The starting design is a 65-residue minibinder that lays two helices against a largely helical surface of its target, an AcrR family transcriptional regulator.

Target: MQKRANKPNATLRARPQQKRGELRVDLILDAVEKILIDEGISGLTLTAVASRSGSAVGSMYRFFSNREQIIEALVVRLRTSLERDWAEQMRTKPYSVDTEAFVQWYTTNFRLLVERHPVFPAVVRHLSEHCQPLEQLAMQPLEEFLSVNAPAMPQTKRAVACRLMLAMATDSLQMCGKLGAIPQKYIWEGLRIALSLLLRGYISQNQSS

Starting design: RRREVEEAMDIIKELFKSWREYALKKVDEDSDDGFDDDEREEIDEIFDDLKEKVLEYFERKEREE

From the binder's first helix, Leu15, Ser18, Trp19 and Tyr22 meet the target around Met168, Asp171 and Met175. From the second, Leu50, Val54 and Phe58 follow the target helix bearing Ile193, Ala194 and Leu197. All structures and binding outcomes here are predicted, not measured. Each variant is made from, and compared with, the best design so far, called the parent sequence. Swaps always refer to binder residues.

Is the K26H/F58H variant worth pursuing for binding? No, it is predicted to bind far worse. Lys26's salt bridge to the target's Glu135 disappears. His58 hydrogen-bonds to the backbone of the target's Tyr186 but gives up Phe58's contact with Ile193, and the whole binder shifts. Either swap could be responsible.

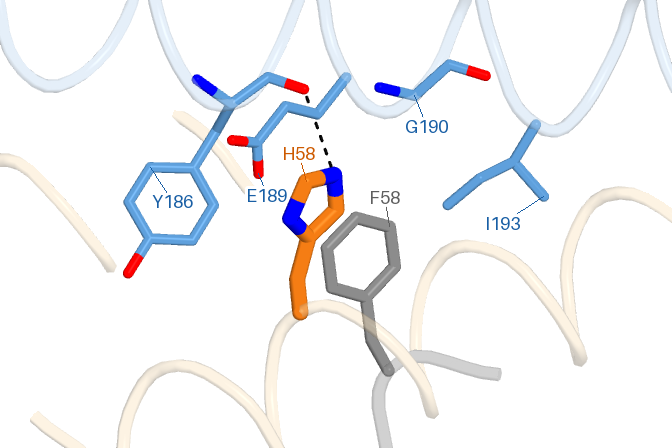
F58H beside the target's Tyr186, Glu189 and Ile193, with the old side chain gray, the new one orange and target residues blue. Throughout, dashed lines are the polar contacts of just the one model drawn; the text follows the consensus of the predictions, so the two can differ.

Does K61L represent an improvement in binding? No, the prediction is a regression. Lys61 pairs with the target's Glu189, whereas leucine finds no lasting partner. Losing that charge pair probably outweighs the contacts gained elsewhere.

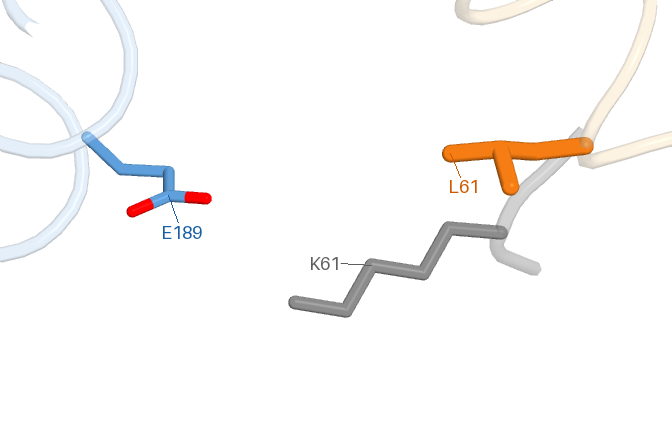
K61L and the target's Glu189.

How would you characterise the impact of S18Y on the bound state? The modelled complex is strongly destabilised. Ser18 hydrogen-bonds to the target's Asp171 and touches Met175; tyrosine keeps only the Met175 contact. Its hydroxyl, at the end of a long ring, is presumably too far out to replace serine's.

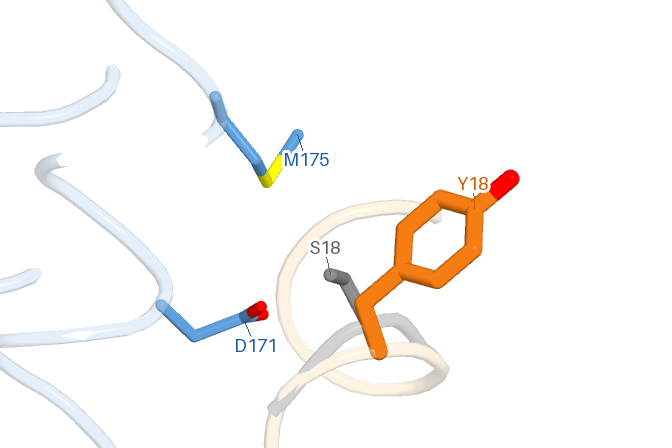
S18Y with the target's Asp171 and Met175.

Verdict on W19Y/Y22A? Highly detrimental to predicted binding. Tyr19 keeps the hydrogen bond to the target's Ser172, but loses tryptophan's bond to the Met168 backbone and its reach to Leu191 and Ala194. Ala22 no longer covers the target's Ala167 and Thr170. Both swaps thin the centre of the interface, and their effects cannot be separated.

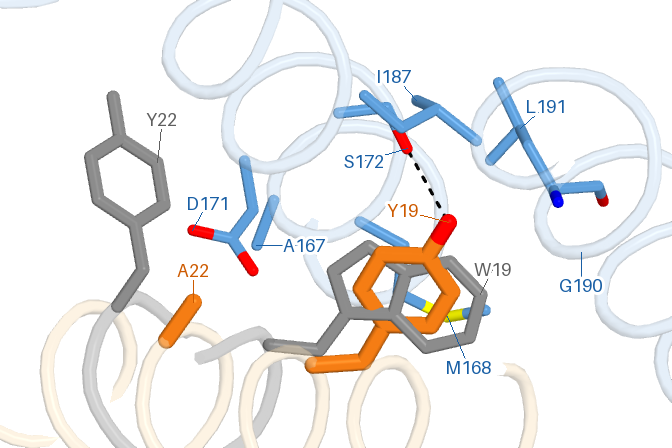
W19Y/Y22A near the target's Ala167, Met168, Asp171 and Ser172.

Is this binder improved by W19M? It appears not; predicted binding hardly changes, so the parent sequence stays. Methionine lacks tryptophan's side-chain hydrogen bonds but still lies against the target's Met168 and Asp171, while the binder's Phe16 takes up contact with Ala194. A flexible nonpolar chain, helped by a neighbour, seems an adequate substitute.

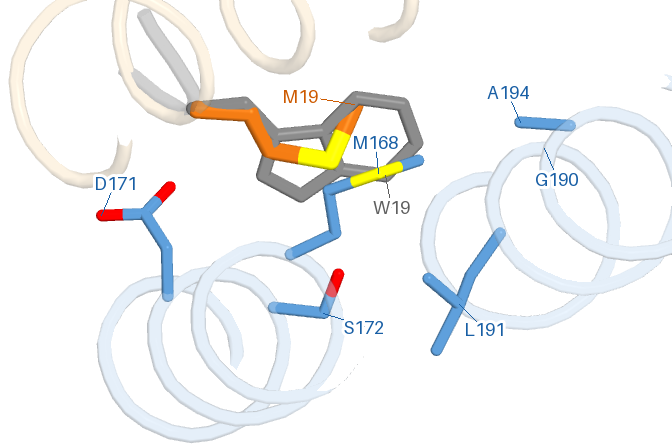
W19M among the target's Met168, Asp171, Ser172 and Ala194.

Is L50E worth pursuing? No, it is expected to bind much worse. Leu50 nestles against the target's Ala194, Leu197 and Leu198, and with glutamate the binder cannot be reliably placed. Burying a charge in this oily patch is the likely cost.

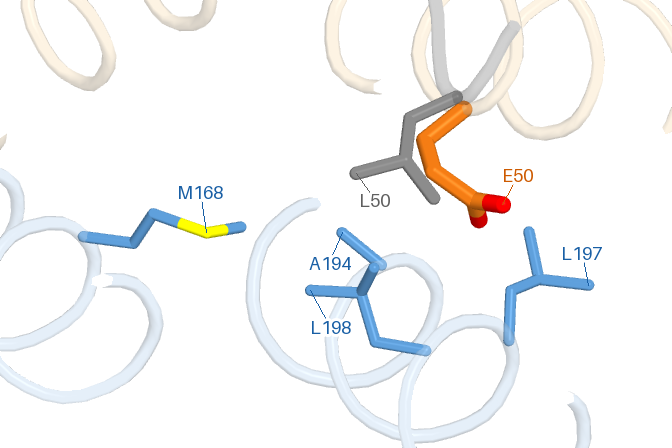
L50E, laid onto the parent's pose, with the target's Ala194, Leu197 and Leu198.

Does K61E improve binding to the target? No, it is a large predicted regression. The salt bridge to the target's Glu189 is forfeited, and no dependable binding arrangement emerges. Leucine here only removes an attraction, while glutamate probably adds repulsion.

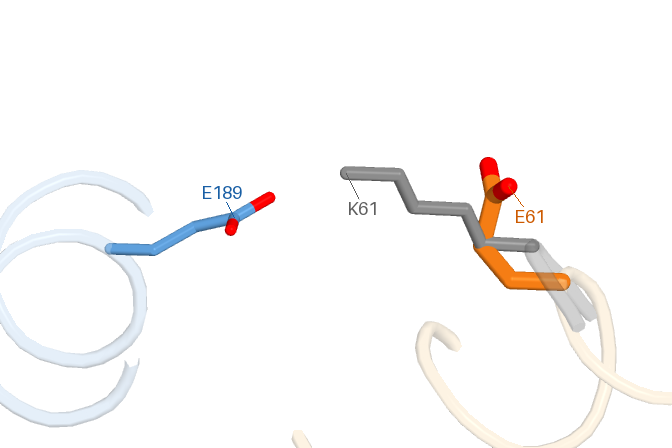
K61E, laid onto the parent's pose, with the target's Glu189.

What does V54R do to the bound state? It is predicted to destabilise it severely. Val54 sits against the target's Ile193 and Ala194; with arginine, the binder's position becomes uncertain. A long, charged side chain probably cannot fit where the helices meet so closely.

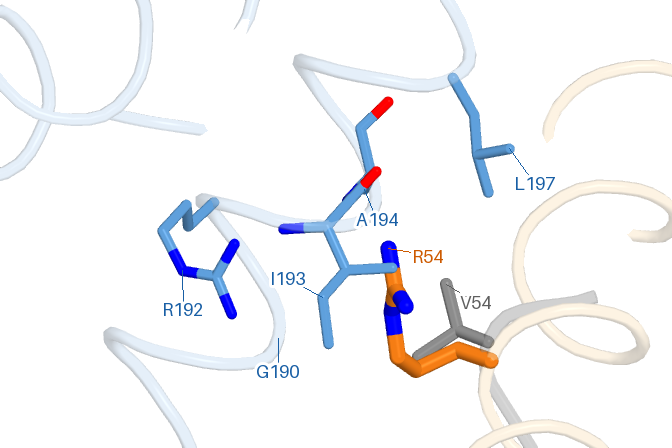
V54R, laid onto the parent's pose, near the target's Ile193, Ala194 and Leu197.

Verdict on S18V? Very detrimental, by prediction, with no trustworthy placement of the binder. Valine is much smaller than tyrosine, yet it too cannot supply serine's hydrogen bond to the target's Asp171. Together, the two variants suggest that a hydroxyl close to the backbone matters here.

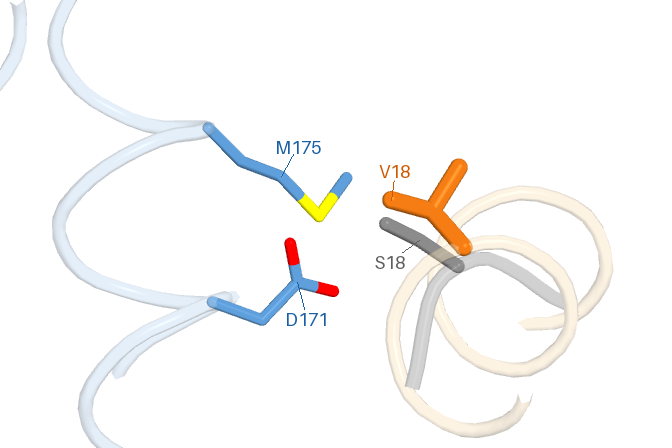
S18V, laid onto the parent's pose, with the target's Asp171 and Met175.

Is the binder improved by L50A/F58E? It appears not; predicted binding worsens sharply, and how the binder sits is left unclear. Alanine offers less to the target's leucine patch than Leu50, while Glu58 replaces a ring with an acid beside the target's Glu189. Either could do the damage.

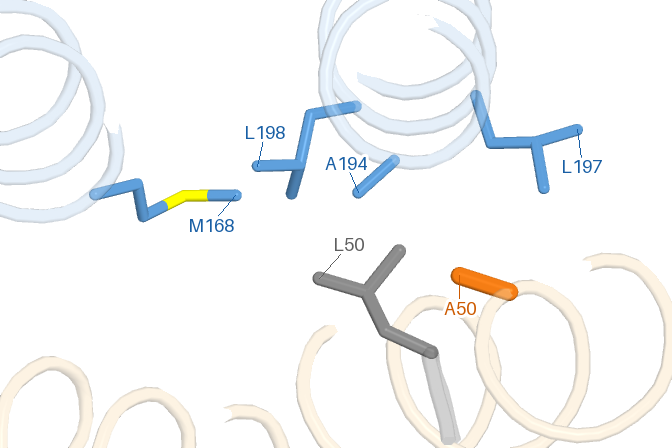
L50A with the target's Ala194, Leu197 and Leu198.

Is D30A worth pursuing for binding? No, it is computed to bind far worse. Asp30 only grazes the target's Arg163, alanine rests against it, and the binder's Ile11 loses touch with Tyr186. These changes do not explain so large a drop, though a lost attraction between acid and arginine may contribute.

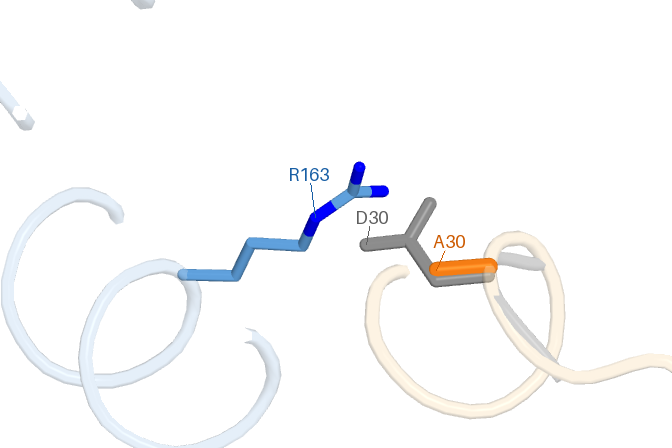
D30A and the target's Arg163, with the old binder laid onto the new pose.

Does I11T represent an improvement? No; predicted binding is neither better nor worse, and the swap is not kept. Threonine retains isoleucine's contact with the target's Tyr186 and trades Pro183 for Ile182. This spot beside a target loop seems to tolerate a smaller, more polar residue.

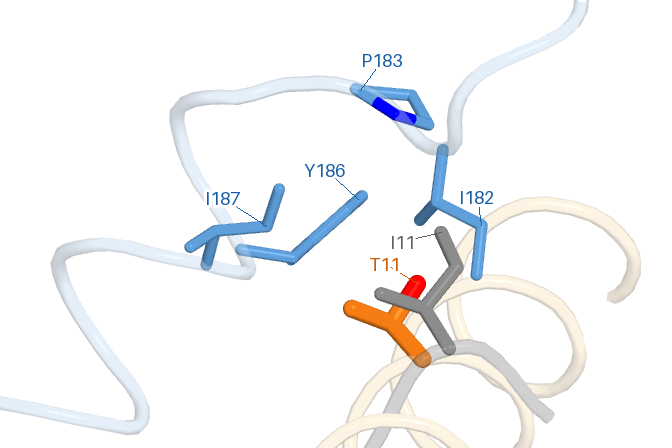
I11T with the target's Ile182, Pro183 and Tyr186.

How does L15V/F58K affect the bound state? It is greatly destabilised in the prediction, which settles on no convincing arrangement. Valine may fall short of the target's Met175 and Ile187, which Leu15 reaches, while lysine puts a charge where Phe58 covers Ile193. Neither swap can be blamed alone.

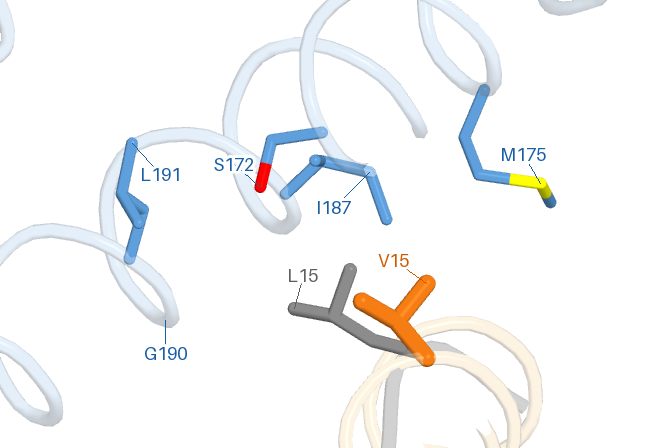
L15V near the target's Met175, Ile187 and Leu191.

Verdict on A8Q? Beneficial to predicted binding, and this variant becomes the parent sequence. Ala8 rests on the target's Tyr186, whereas glutamine just brushes Glu189, which hardly explains the gain. The benefit may be indirect: the binder's Glu39 and Glu42 now form salt bridges with the target's Arg163 and Lys157, respectively.

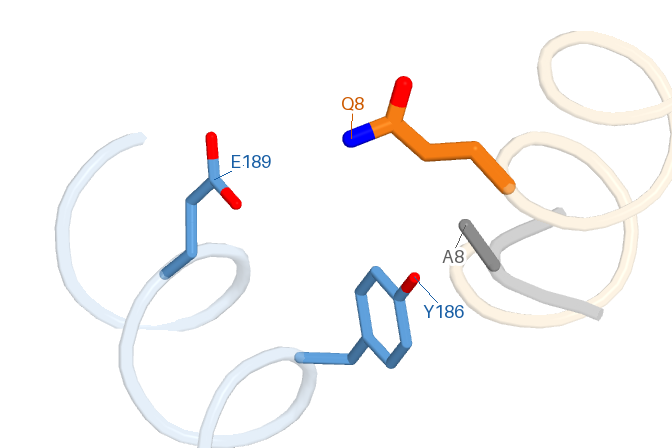
A8Q with the target's Tyr186 and Glu189.

Is the new parent improved by I11V/W19L? It appears not; predicted binding falls steeply, and the binder has no well-defined position. Ile11 contacts the target's Tyr186, and Trp19 spans from Met168 to Ala194. Branched leucine may fill that space less well than tryptophan or methionine, but Val11's part is not isolated.

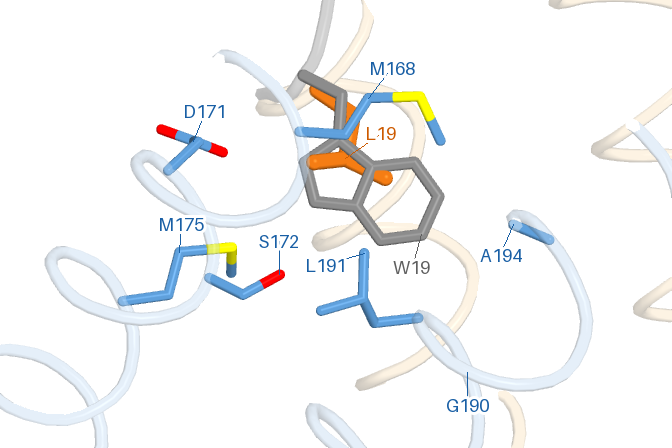
W19L among the target's Met168, Asp171, Ser172 and Leu191.

Is the Q8K/V27F variant worth pursuing? Yes, it is predicted to bind better, and both swaps join the parent sequence. Unlike glutamine, Lys8 lies along the target's Tyr186 and forms a salt bridge with Glu189. Val27 has no steady partner, but Phe27 reaches the target's Val160, Arg163 and Leu164. The binder's Asp30 also replaces Glu39 as Arg163's partner. A matched charge and added nonpolar burial are both plausible gains, so the credit belongs to the pair.

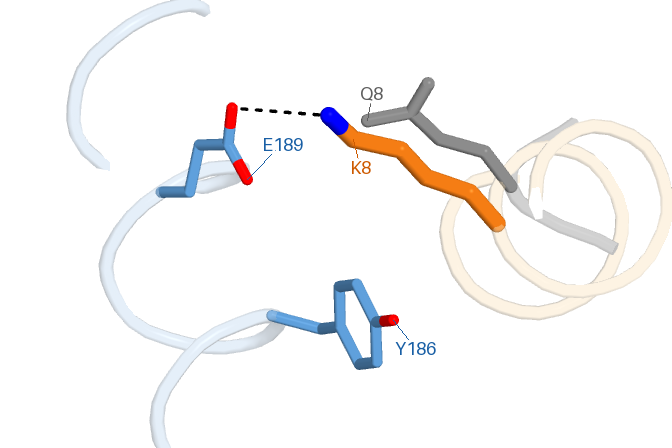
Q8K with the target's Tyr186 and Glu189.

Does L50I/F58L improve binding? No; the predicted result is about level, and the parent sequence stands. Ile50 preserves leucine's contacts with the target's Ala194 and Leu198. Leu58 only skims Ile193, which phenylalanine covers, and both binder lysines at 8 and 61 lose their bridges to Glu189. Staying nonpolar may be enough at these sites, and those bridges appear not to be indispensable in every setting.

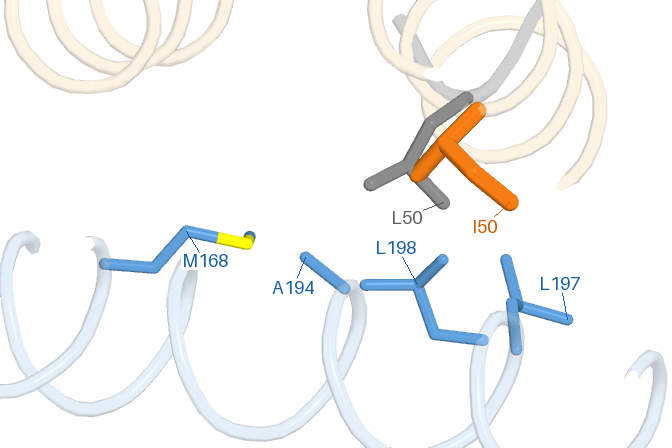
L50I with the target's Ala194, Leu197 and Leu198.

How would you characterise the impact of L15W/S18K on the bound state? It is predicted to be heavily destabilised, with no credible binding geometry. Tryptophan may crowd Leu15's niche among the target's Met175, Ile182 and Ile187. Lysine complements the target's Asp171 in charge but may be too long to stand in for Ser18. Their separate effects are unknown.

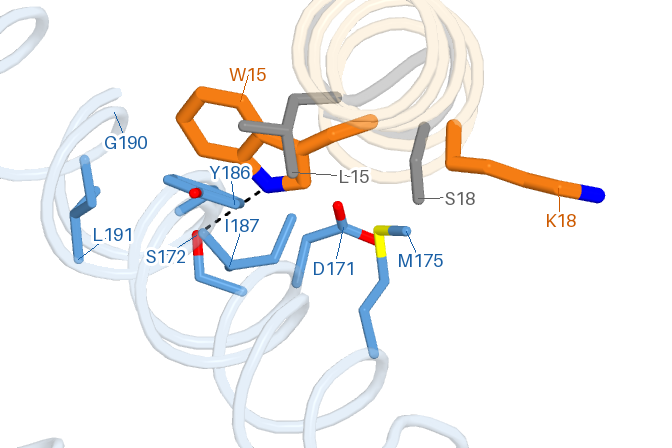
L15W/S18K near the target's Asp171, Met175 and Ile187.

The best design overall is the Q8K/V27F variant, which differs from the start by A8K/V27F. Its interface is predicted with confidence, and its computed binding is better than the starting design's.

Final design: RRREVEEKMDIIKELFKSWREYALKKFDEDSDDGFDDDEREEIDEIFDDLKEKVLEYFERKEREE

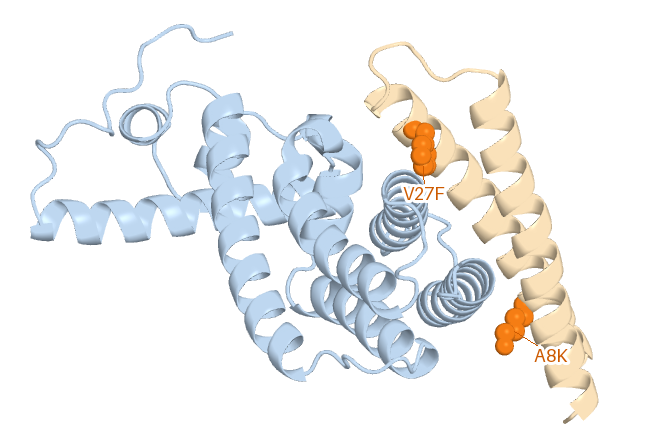
The final complex, with the target pale blue, the binder pale orange and the side chains changed by A8K/V27F as orange spheres.

For this target, the predictions favor a nonpolar core with well-placed polar partners around it. In the core, binder position 19 suits tryptophan or methionine against the target's Met168, flanked by Leu15 and Tyr22. Positions 50, 54 and 58 suit hydrophobic side chains along the target's Ile193 to Leu198, and every variant placing a charge at one of them fares badly. Position 18 favors serine, for its short hydrogen bond to the target's Asp171.

Around the edges, the predictions favor lysine at 61, aspartate at 30 near the target's Arg163, and the combination of Lys8 by the target's Glu189 with Phe27 over Val160 and Leu164. Lys26 pairs with the target's Glu135 but is never tested alone, and position 11 accepts threonine. The changes to avoid are an acid facing Glu189, a charge in the hydrophobic seam, and a bulkier or nonpolar replacement for Ser18.